Client: My target is a bacterial UspA domain-containing protein: MRILVGVDGSDPAQRAARHAFALASRLADSVTLVHVLPPPPVLSEPAVVPNMAELERHVYESGKAILDKLAGEGRAKGVQVETQILSGPAAEVLAEAARADDVEMVTVGSRGRTLVGSILLGGTSHRLVHICKKPVLIVH

My starting binder is this nanobody: EVKLVESGGGLVQPGGSLRLSCAASGSSSVFFSMGWYRQTPGKQRDLVADITIFGSTKYGDSVKGRFTISRDNTKNTVYLQMNSLKPEDTAVYYCYGENLGETPYWGQGTQVTVSS

Predicted starting complex, target first:
């Protein structure tokens, strides 16, 4: 069995990944870290964005770097870690990935709380709770 | 294991059209780039078309204006619309997928034959 973790380089996502590593170690599970790249802009025009090829490589490499850093942390703790780059709307992509029979849960970070002490879910975590058919763990 | 599965090849008359597709099966990351190469006997594979995960395209000179590449990232699938086909387009067409800094994956190829 494996635990999916949605990661975007934010502090809540890093805490979610680290929590998933601790759970996987106790359960003898593996972890799959998933970074979801946004879909391409509808009106992507080369003349508007100079050096488009360099920008695309940079965005992809930045996502890969996020995954590689966290994967290294998990592996250093003895966890079997795989990484995956996917593309599309993040919640829908994660929910679809979670359909695999060997996925037992999805872990994501939440947004922080407001100054008035309430906790607000981020857009991805909020939507994921409504559409995912597997257990969802939200880590603050 | 990741596999690339091509479809859509065949026999067509000059001036005709074909649509190739290629899907990545198995659990894999979405490829940074996907594309098509073609090969005639005794020659090296030549780039036909390439498209990045973000939609940027590149075409071989001999197919510009006649072929259109597209992809569906949610299905990890690439398509090649081939219009105004010529006998010179006869070749085995290989699907390909590549992540930056890694060895590319290749399909087994599909035959396209353009003749009267």
């Amino acid at each position: 069995m494996r635990i999916l973790v949605g990661v975007d380089g934010s502090d809540p996502a890093q805490r979610a990944a680290r929590h998933a590593f601790a759970l996987a170690s106790r359960l003898a599970d593996s972890v799959t870290l998933v970074h979801v790249l946004p879909p391409p802009p509808v009106l992507s025009e080369p003349a508007v964005v100079p050096n488009m090829a360099e920008l695309e490589r940079h965005v992809y490499e930045s996502g890969k770097a996020i995954l590689d850093k966290l994967a290294g942390e998990g592996r250093a703790k003895g966890v079997q870690v795989e990484t995956q780059i996917l593309s599309g709307p993040a919640a829908e992509v994660l929910a679809e990935a979670a359909r695999a029979d060997d996925v037992e849960m999805v872990t994501v970070g939440s947004r922080g709380r407001t100054l008035v002490g309430s906790i607000l879910l981020g857009g991805t975590s909020h939507r994921l709770v409504h559409i995912c058919k597997k257990p969802v763990l939200i880590v603050h | 294991e990741v596999k690339l599965v091509e479809s859509g090849g065949g026999l067509v008359q000059p001036g005709g059209s074909l649509r190739l597709s290629c899907a990545a099966s198995g659990s894999s990351s979405v490829f940074f780039s996907m594309g098509w190469y073609r090969q005639t006997p005794g020659k090296q594979r030549d780039l036909v078309a390439d498209i990045t995960i973000f939609g940027s395209t590149k075409y071989g000179d001999s197919v510009k204006g006649r072929f259109t590449i597209s992809r569906d990232n949610t299905k990890n699938t690439v398509y090649l619309q081939m219009n105004s086909l010529k006998p010179e387009d006869t070749a085995v067409y290989y699907c390909y997928g590549e992540n930056l800094g890694e060895t590319p994956y290749w399909g087994q190829g599909t035959q396209v034959t353009v003749s009267s």

Where do they meet?

Consultant: The target offers a helix carrying Glu56, Arg57, Tyr60 and Glu61, a proline-rich loop from Leu37 to Pro41, and a strand around Ile85. Numbering runs sequentially along each chain, with no antibody scheme. All structures and binding effects here are model predictions, so experiments might show something different.

Client: For the first round, does Ser29→Trp/Leu100→Trp reduce the binder's affinity? Ser29 in CDR1 hydrogen-bonds to the backbone of target Ile85, and Leu100 in CDR3 rests against target Arg57 and Tyr60.

Consultant: Yes, predicted affinity falls sharply. No reliable binding pose emerges. Two bulky indole rings may be too much to accommodate, but this round cannot separate their effects.

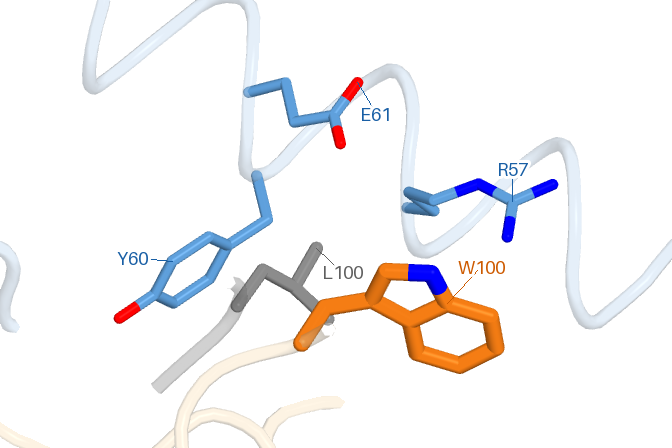
Leu100→Trp near target Arg57, Tyr60 and Glu61, with the old side chain gray, the new one orange and target residues blue. These views use one predicted model apiece and draw its polar contacts as dashes; the text counts only contacts that most of the models share.

Client: What would you expect from Ser28→Ala? That CDR1 serine only grazes target Gln84 and Leu86.

Consultant: Expect roughly unchanged binding. Ala28 makes a backbone hydrogen bond to target Gln84, and the serine hydroxyl seems dispensable. The starting design remains the parent sequence, the best so far, on which each round builds.

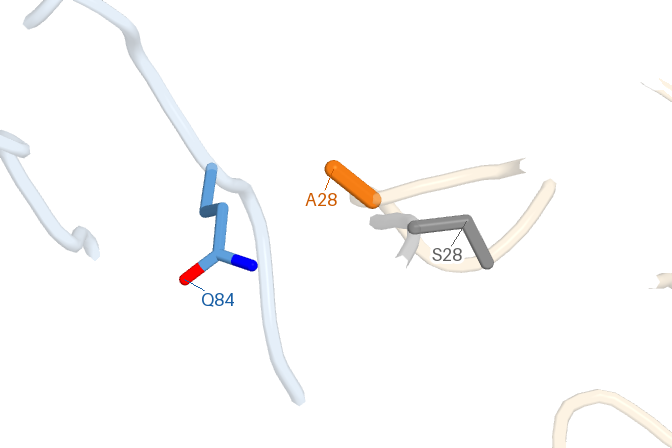
Ser28→Ala beside target Gln84.

Client: Would the binder bind better or worse after Phe54→Tyr? This CDR2 ring lies against target Leu37, Glu56 and Val59.

Consultant: Better, by prediction, so Tyr54 enters the parent sequence. It hydrogen-bonds to the backbone of target Pro38 and trades Leu37 for Pro39, Pro40 and Pro41. It still touches target Glu56 and Val59, and adds a backbone hydrogen bond to Glu56. The hydroxyl probably anchors the ring beside the prolines, which make good partners for aromatic faces. Elsewhere, binder Val30 gains contacts with target Tyr60 and Ile85, while binder Ile53 leaves target Ser87.

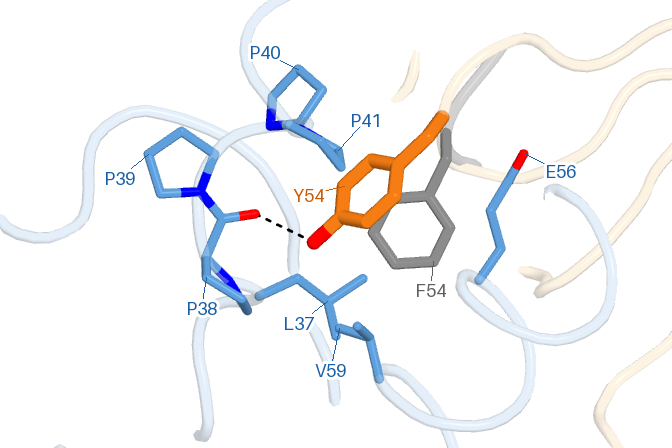
Phe54→Tyr with target Leu37 through Pro41, Glu56 and Val59.

Client: Could you estimate whether Leu100→Trp alone strengthens, weakens or preserves binding? The leucine now touches target Arg57, Tyr60 and Glu61.

Consultant: It weakens it greatly, by this estimate. The binder cannot be placed with confidence, even with its Ser29 intact. Tryptophan is probably too large for this spot against the helix.

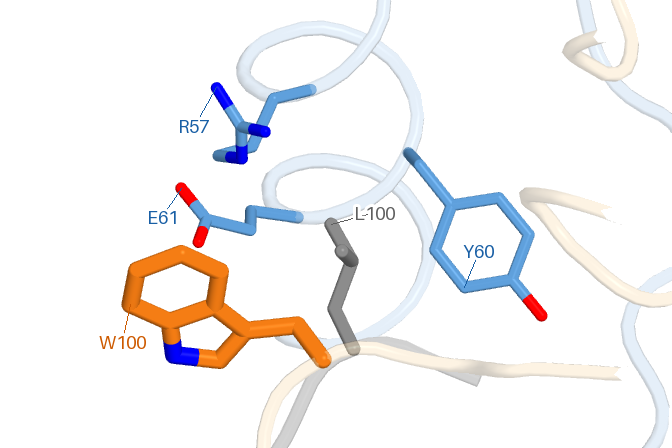
Leu100→Trp laid onto the earlier design's pose, with target Arg57, Tyr60 and Glu61.

Client: Does Tyr54→Leu/Leu100→Asn reduce affinity? The tyrosine bridges the target's proline loop and helix, and the leucine meets target Arg57, Tyr60 and Glu61.

Consultant: Yes, the computed loss is large. Leu54 touches only target Glu56, while Asn100 hydrogen-bonds to target Arg57 and Glu61. Losing the loop contacts is a plausible cause, though both mutations could contribute.

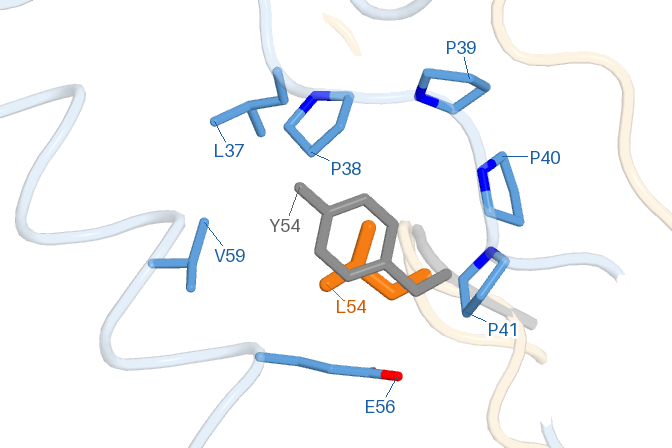
Tyr54→Leu with target Leu37 through Pro41, Glu56 and Val59.

Client: What would you expect from Leu100→Asn by itself, replacing that same contact with the helix?

Consultant: Expect weaker binding, likely. Asn100 again bonds to target Arg57 and Glu61, but the contact with target Tyr60 goes, as does binder Ser28's backbone bond to target Gln84. The new bonds may not repay the cost of stripping water from polar groups and giving up nonpolar contact. The milder loss suggests that Leu54 does harm of its own in the previous round.

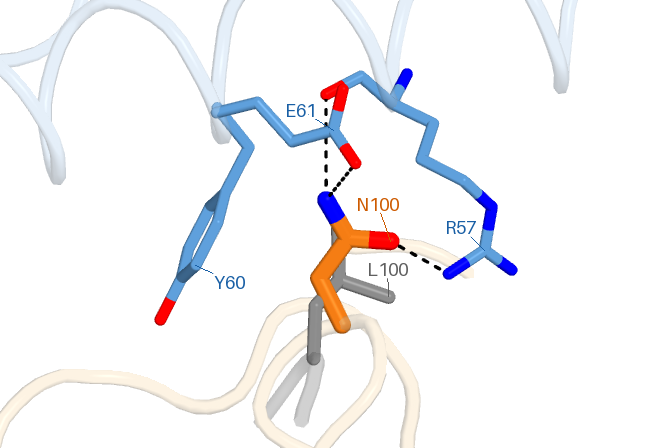
Leu100→Asn beside target Arg57, Tyr60 and Glu61.

Client: Would binding be better or worse after Ser28→Thr? In the parent sequence, the serine touches target Gln84 and makes a backbone hydrogen bond to it.

Consultant: Neither, it is predicted to be similar, so serine stays. Thr28 only brushes target Gln84, Ile85 and Leu86. Together with the alanine result, this suggests that little depends on this side chain.

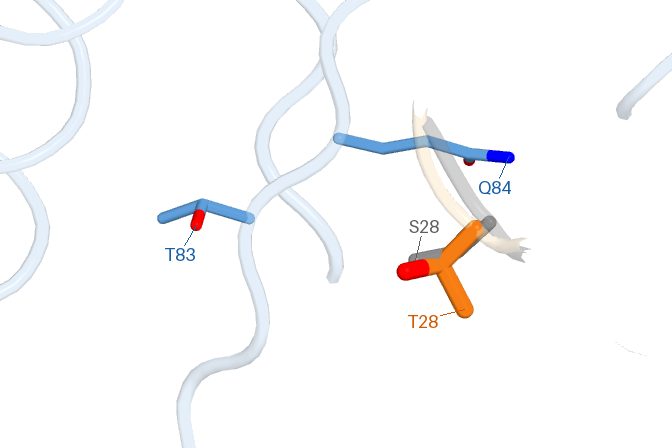
Ser28→Thr near target Thr83 and Gln84.

Client: What is your best estimate for Tyr54→Thr? The tyrosine bonds to the backbone of target Pro38 and lies along the neighboring prolines.

Consultant: Binding weakens severely, by this estimate, and no dependable pose is found. Threonine has a hydroxyl too, but presumably lacks the reach and broad surface to span loop and helix.

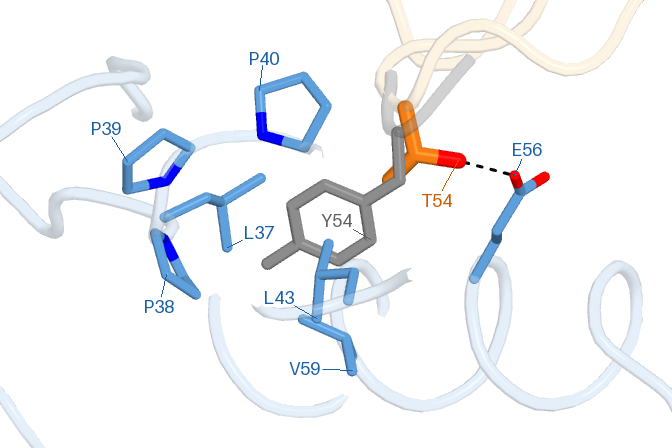
Tyr54→Thr with target Leu37 through Pro40, Leu43, Glu56 and Val59.

Client: Does Thr52→Leu/Leu100→Asn reduce affinity? Thr52 in CDR2 hydrogen-bonds to target Glu56, and Leu100 still sits against target Arg57, Tyr60 and Glu61.

Consultant: No, it raises predicted affinity, and both mutations join the parent sequence. Leu52 nestles against target Ala53 and Glu56, and Asn100 bonds to target Arg57 and Glu61. Binder Ile53 gains packing and a backbone bond with target Glu56, and the bond to target Gln84 passes from binder Ser28 to Ser27.

Since Asn100 alone is unfavorable, Leu52 appears to make the difference, perhaps by seating CDR2 more snugly on the helix. Whether it needs Asn100 beside it is untested.

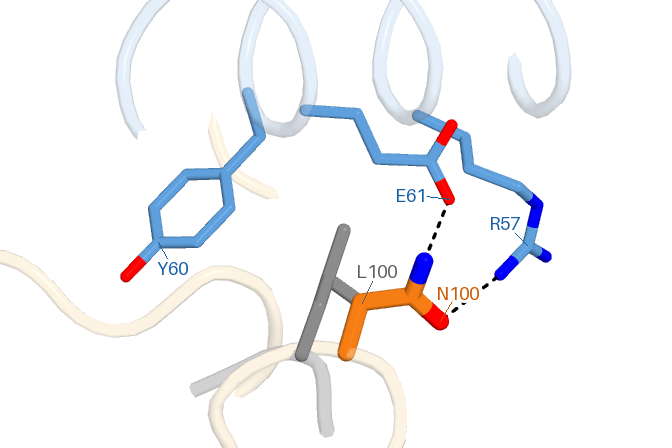
Leu100→Asn, one of the paired mutations, with target Arg57, Tyr60 and Glu61.

Client: What would you expect from Phe32→Tyr? This CDR1 ring sits on target Glu56, Arg57 and Tyr60.

Consultant: Expect much weaker binding. There is no trustworthy pose to explain why, but the ring may fit too closely to leave room or a partner for a hydroxyl. The same substitution helps at binder position 54, where a backbone partner is available.

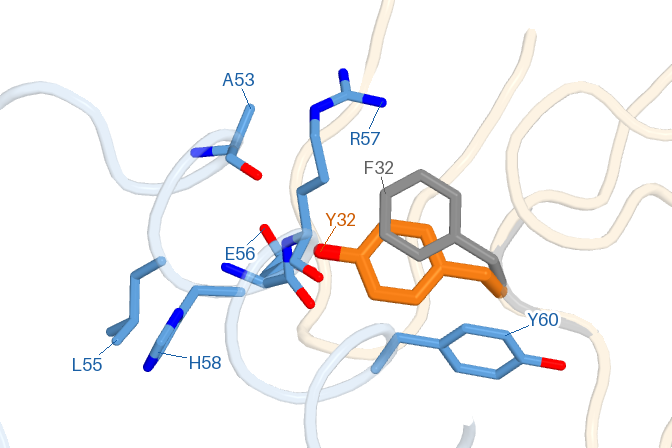
Phe32→Tyr laid onto the earlier design's pose, with target residues including Glu56, Arg57 and Tyr60.

Client: Would the binder do better or worse with Tyr54→Arg? The tyrosine now touches target Met52 as well as the prolines, Glu56 and Val59.

Consultant: Far worse, according to the prediction, with no convincing pose. Arginine is long and target Glu56 is acidic, but a flexible, charged side chain is probably a poor substitute for a ring on this largely nonpolar patch.

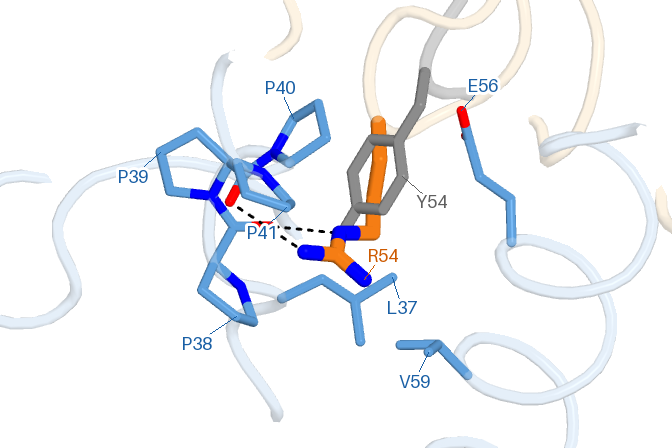
Tyr54→Arg with target Leu37 through Pro41, Glu56 and Val59.

Client: Could you estimate whether Gly55→Ser strengthens, weakens or preserves binding? This CDR2 glycine makes a backbone hydrogen bond to target Glu56.

Consultant: It preserves it, by this estimate, and glycine stays. Ser55 makes only glancing contact with target Glu56, so that particular bond may be expendable.

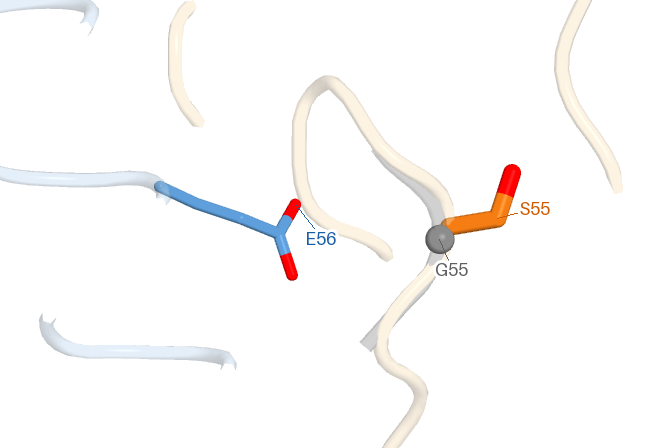
Gly55→Ser beside target Glu56.

Client: Does Tyr54→Lys/Ser56→Lys reduce affinity? The tyrosine spans the target's loop and helix, and binder Ser56 hydrogen-bonds to target Glu56.

Consultant: Yes, modelled affinity drops steeply, and the binder's placement becomes uncertain. Neither lysine can be blamed alone, though the result fits the other losses of the ring at binder position 54. Positive charge near target Glu56 apparently does not compensate.

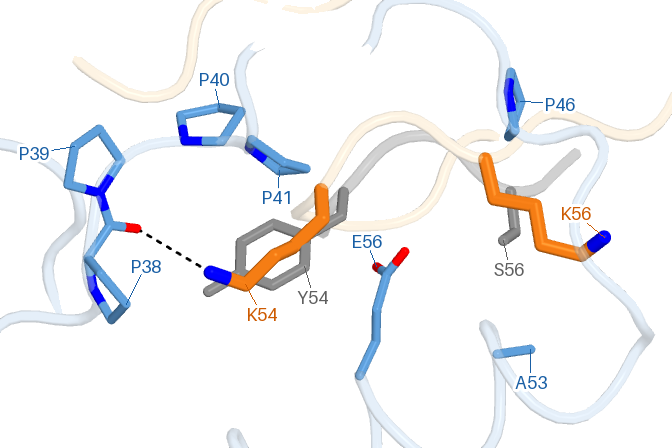
Tyr54→Lys/Ser56→Lys with target Pro38 through Pro41, Pro46, Ala53 and Glu56.

Client: What would you expect from Ser56→Tyr, replacing the small CDR2 residue that bonds to target Glu56?

Consultant: Expect weaker binding, likely. Tyr56 reaches target Met52 and Ala53 and makes a backbone bond to Glu56. However, binder Tyr54 loses target Met52, and binder Gly55 and Ser27 lose their backbone bonds to target Glu56 and Gln84, respectively. The larger ring seems to gain its contacts at other residues' expense.

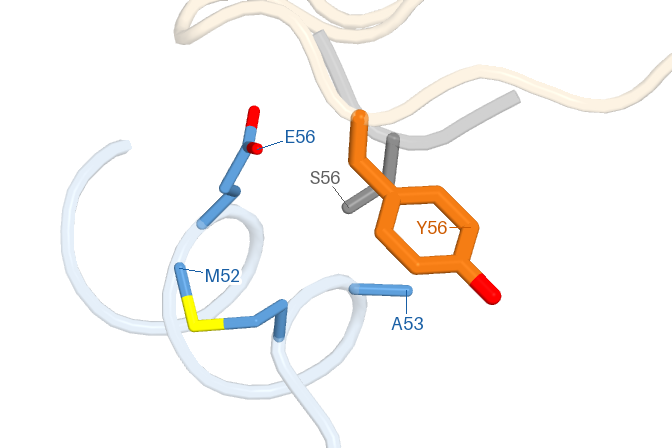
Ser56→Tyr near target Met52, Ala53 and Glu56.

Client: Would binding be better or worse after Asn99→Phe? This CDR3 asparagine touches target Tyr60 and hydrogen-bonds to it.

Consultant: Better, as computed, so Phe99 is kept. Yet it hardly touches target Tyr60. Binder Asn100 shifts its packing from target Arg57 to Tyr60, and binder Ser27 loses its bond to target Gln84. These contacts do not clearly explain the gain.

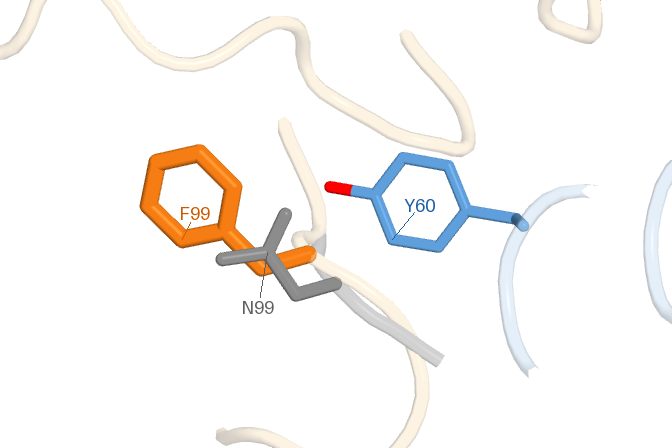
Asn99→Phe beside target Tyr60.

Client: Which design comes out best overall?

Consultant: The one carrying Thr52→Leu/Phe54→Tyr/Asn99→Phe/Leu100→Asn, which is predicted to bind far better than the start: EVKLVESGGGLVQPGGSLRLSCAASGSSSVFFSMGWYRQTPGKQRDLVADILIYGSTKYGDSVKGRFTISRDNTKNTVYLQMNSLKPEDTAVYYCYGEFNGETPYWGQGTQVTVSS

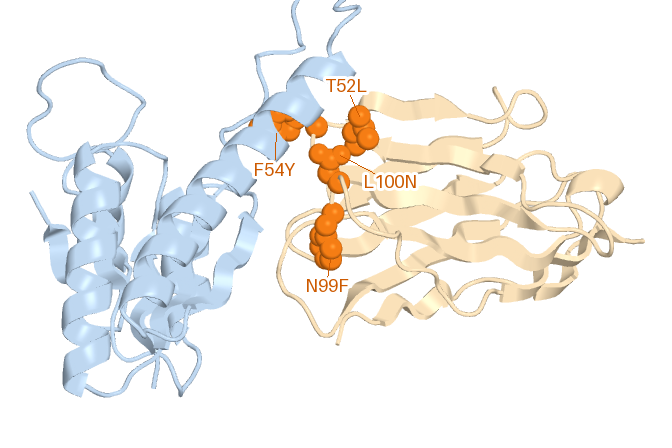
The whole final complex, with the target pale blue, the binder pale orange and side chains that differ from the start as orange spheres.

Client: So what does this target want from a binder?

Consultant: The predictions favor an aromatic ring at binder position 54, preferably tyrosine, bridging the target's proline loop and helix. Around target Glu56, they favor nonpolar Leu52 and small, polar Ser56 in CDR2, with Ile53 adding contact. In CDR1, they favor keeping Phe32 on the helix, while Ser29 and Val30 hold the target's strand through its backbone. In CDR3, they favor Phe99, for unclear reasons, and support Asn100 only in the company of Leu52.

Binder positions 28 and 55 tolerate the small replacements tried. The predictions argue against tyrosine at binder positions 32 and 56, tryptophan at 100, and trading the ring at 54 for a shorter or positively charged side chain.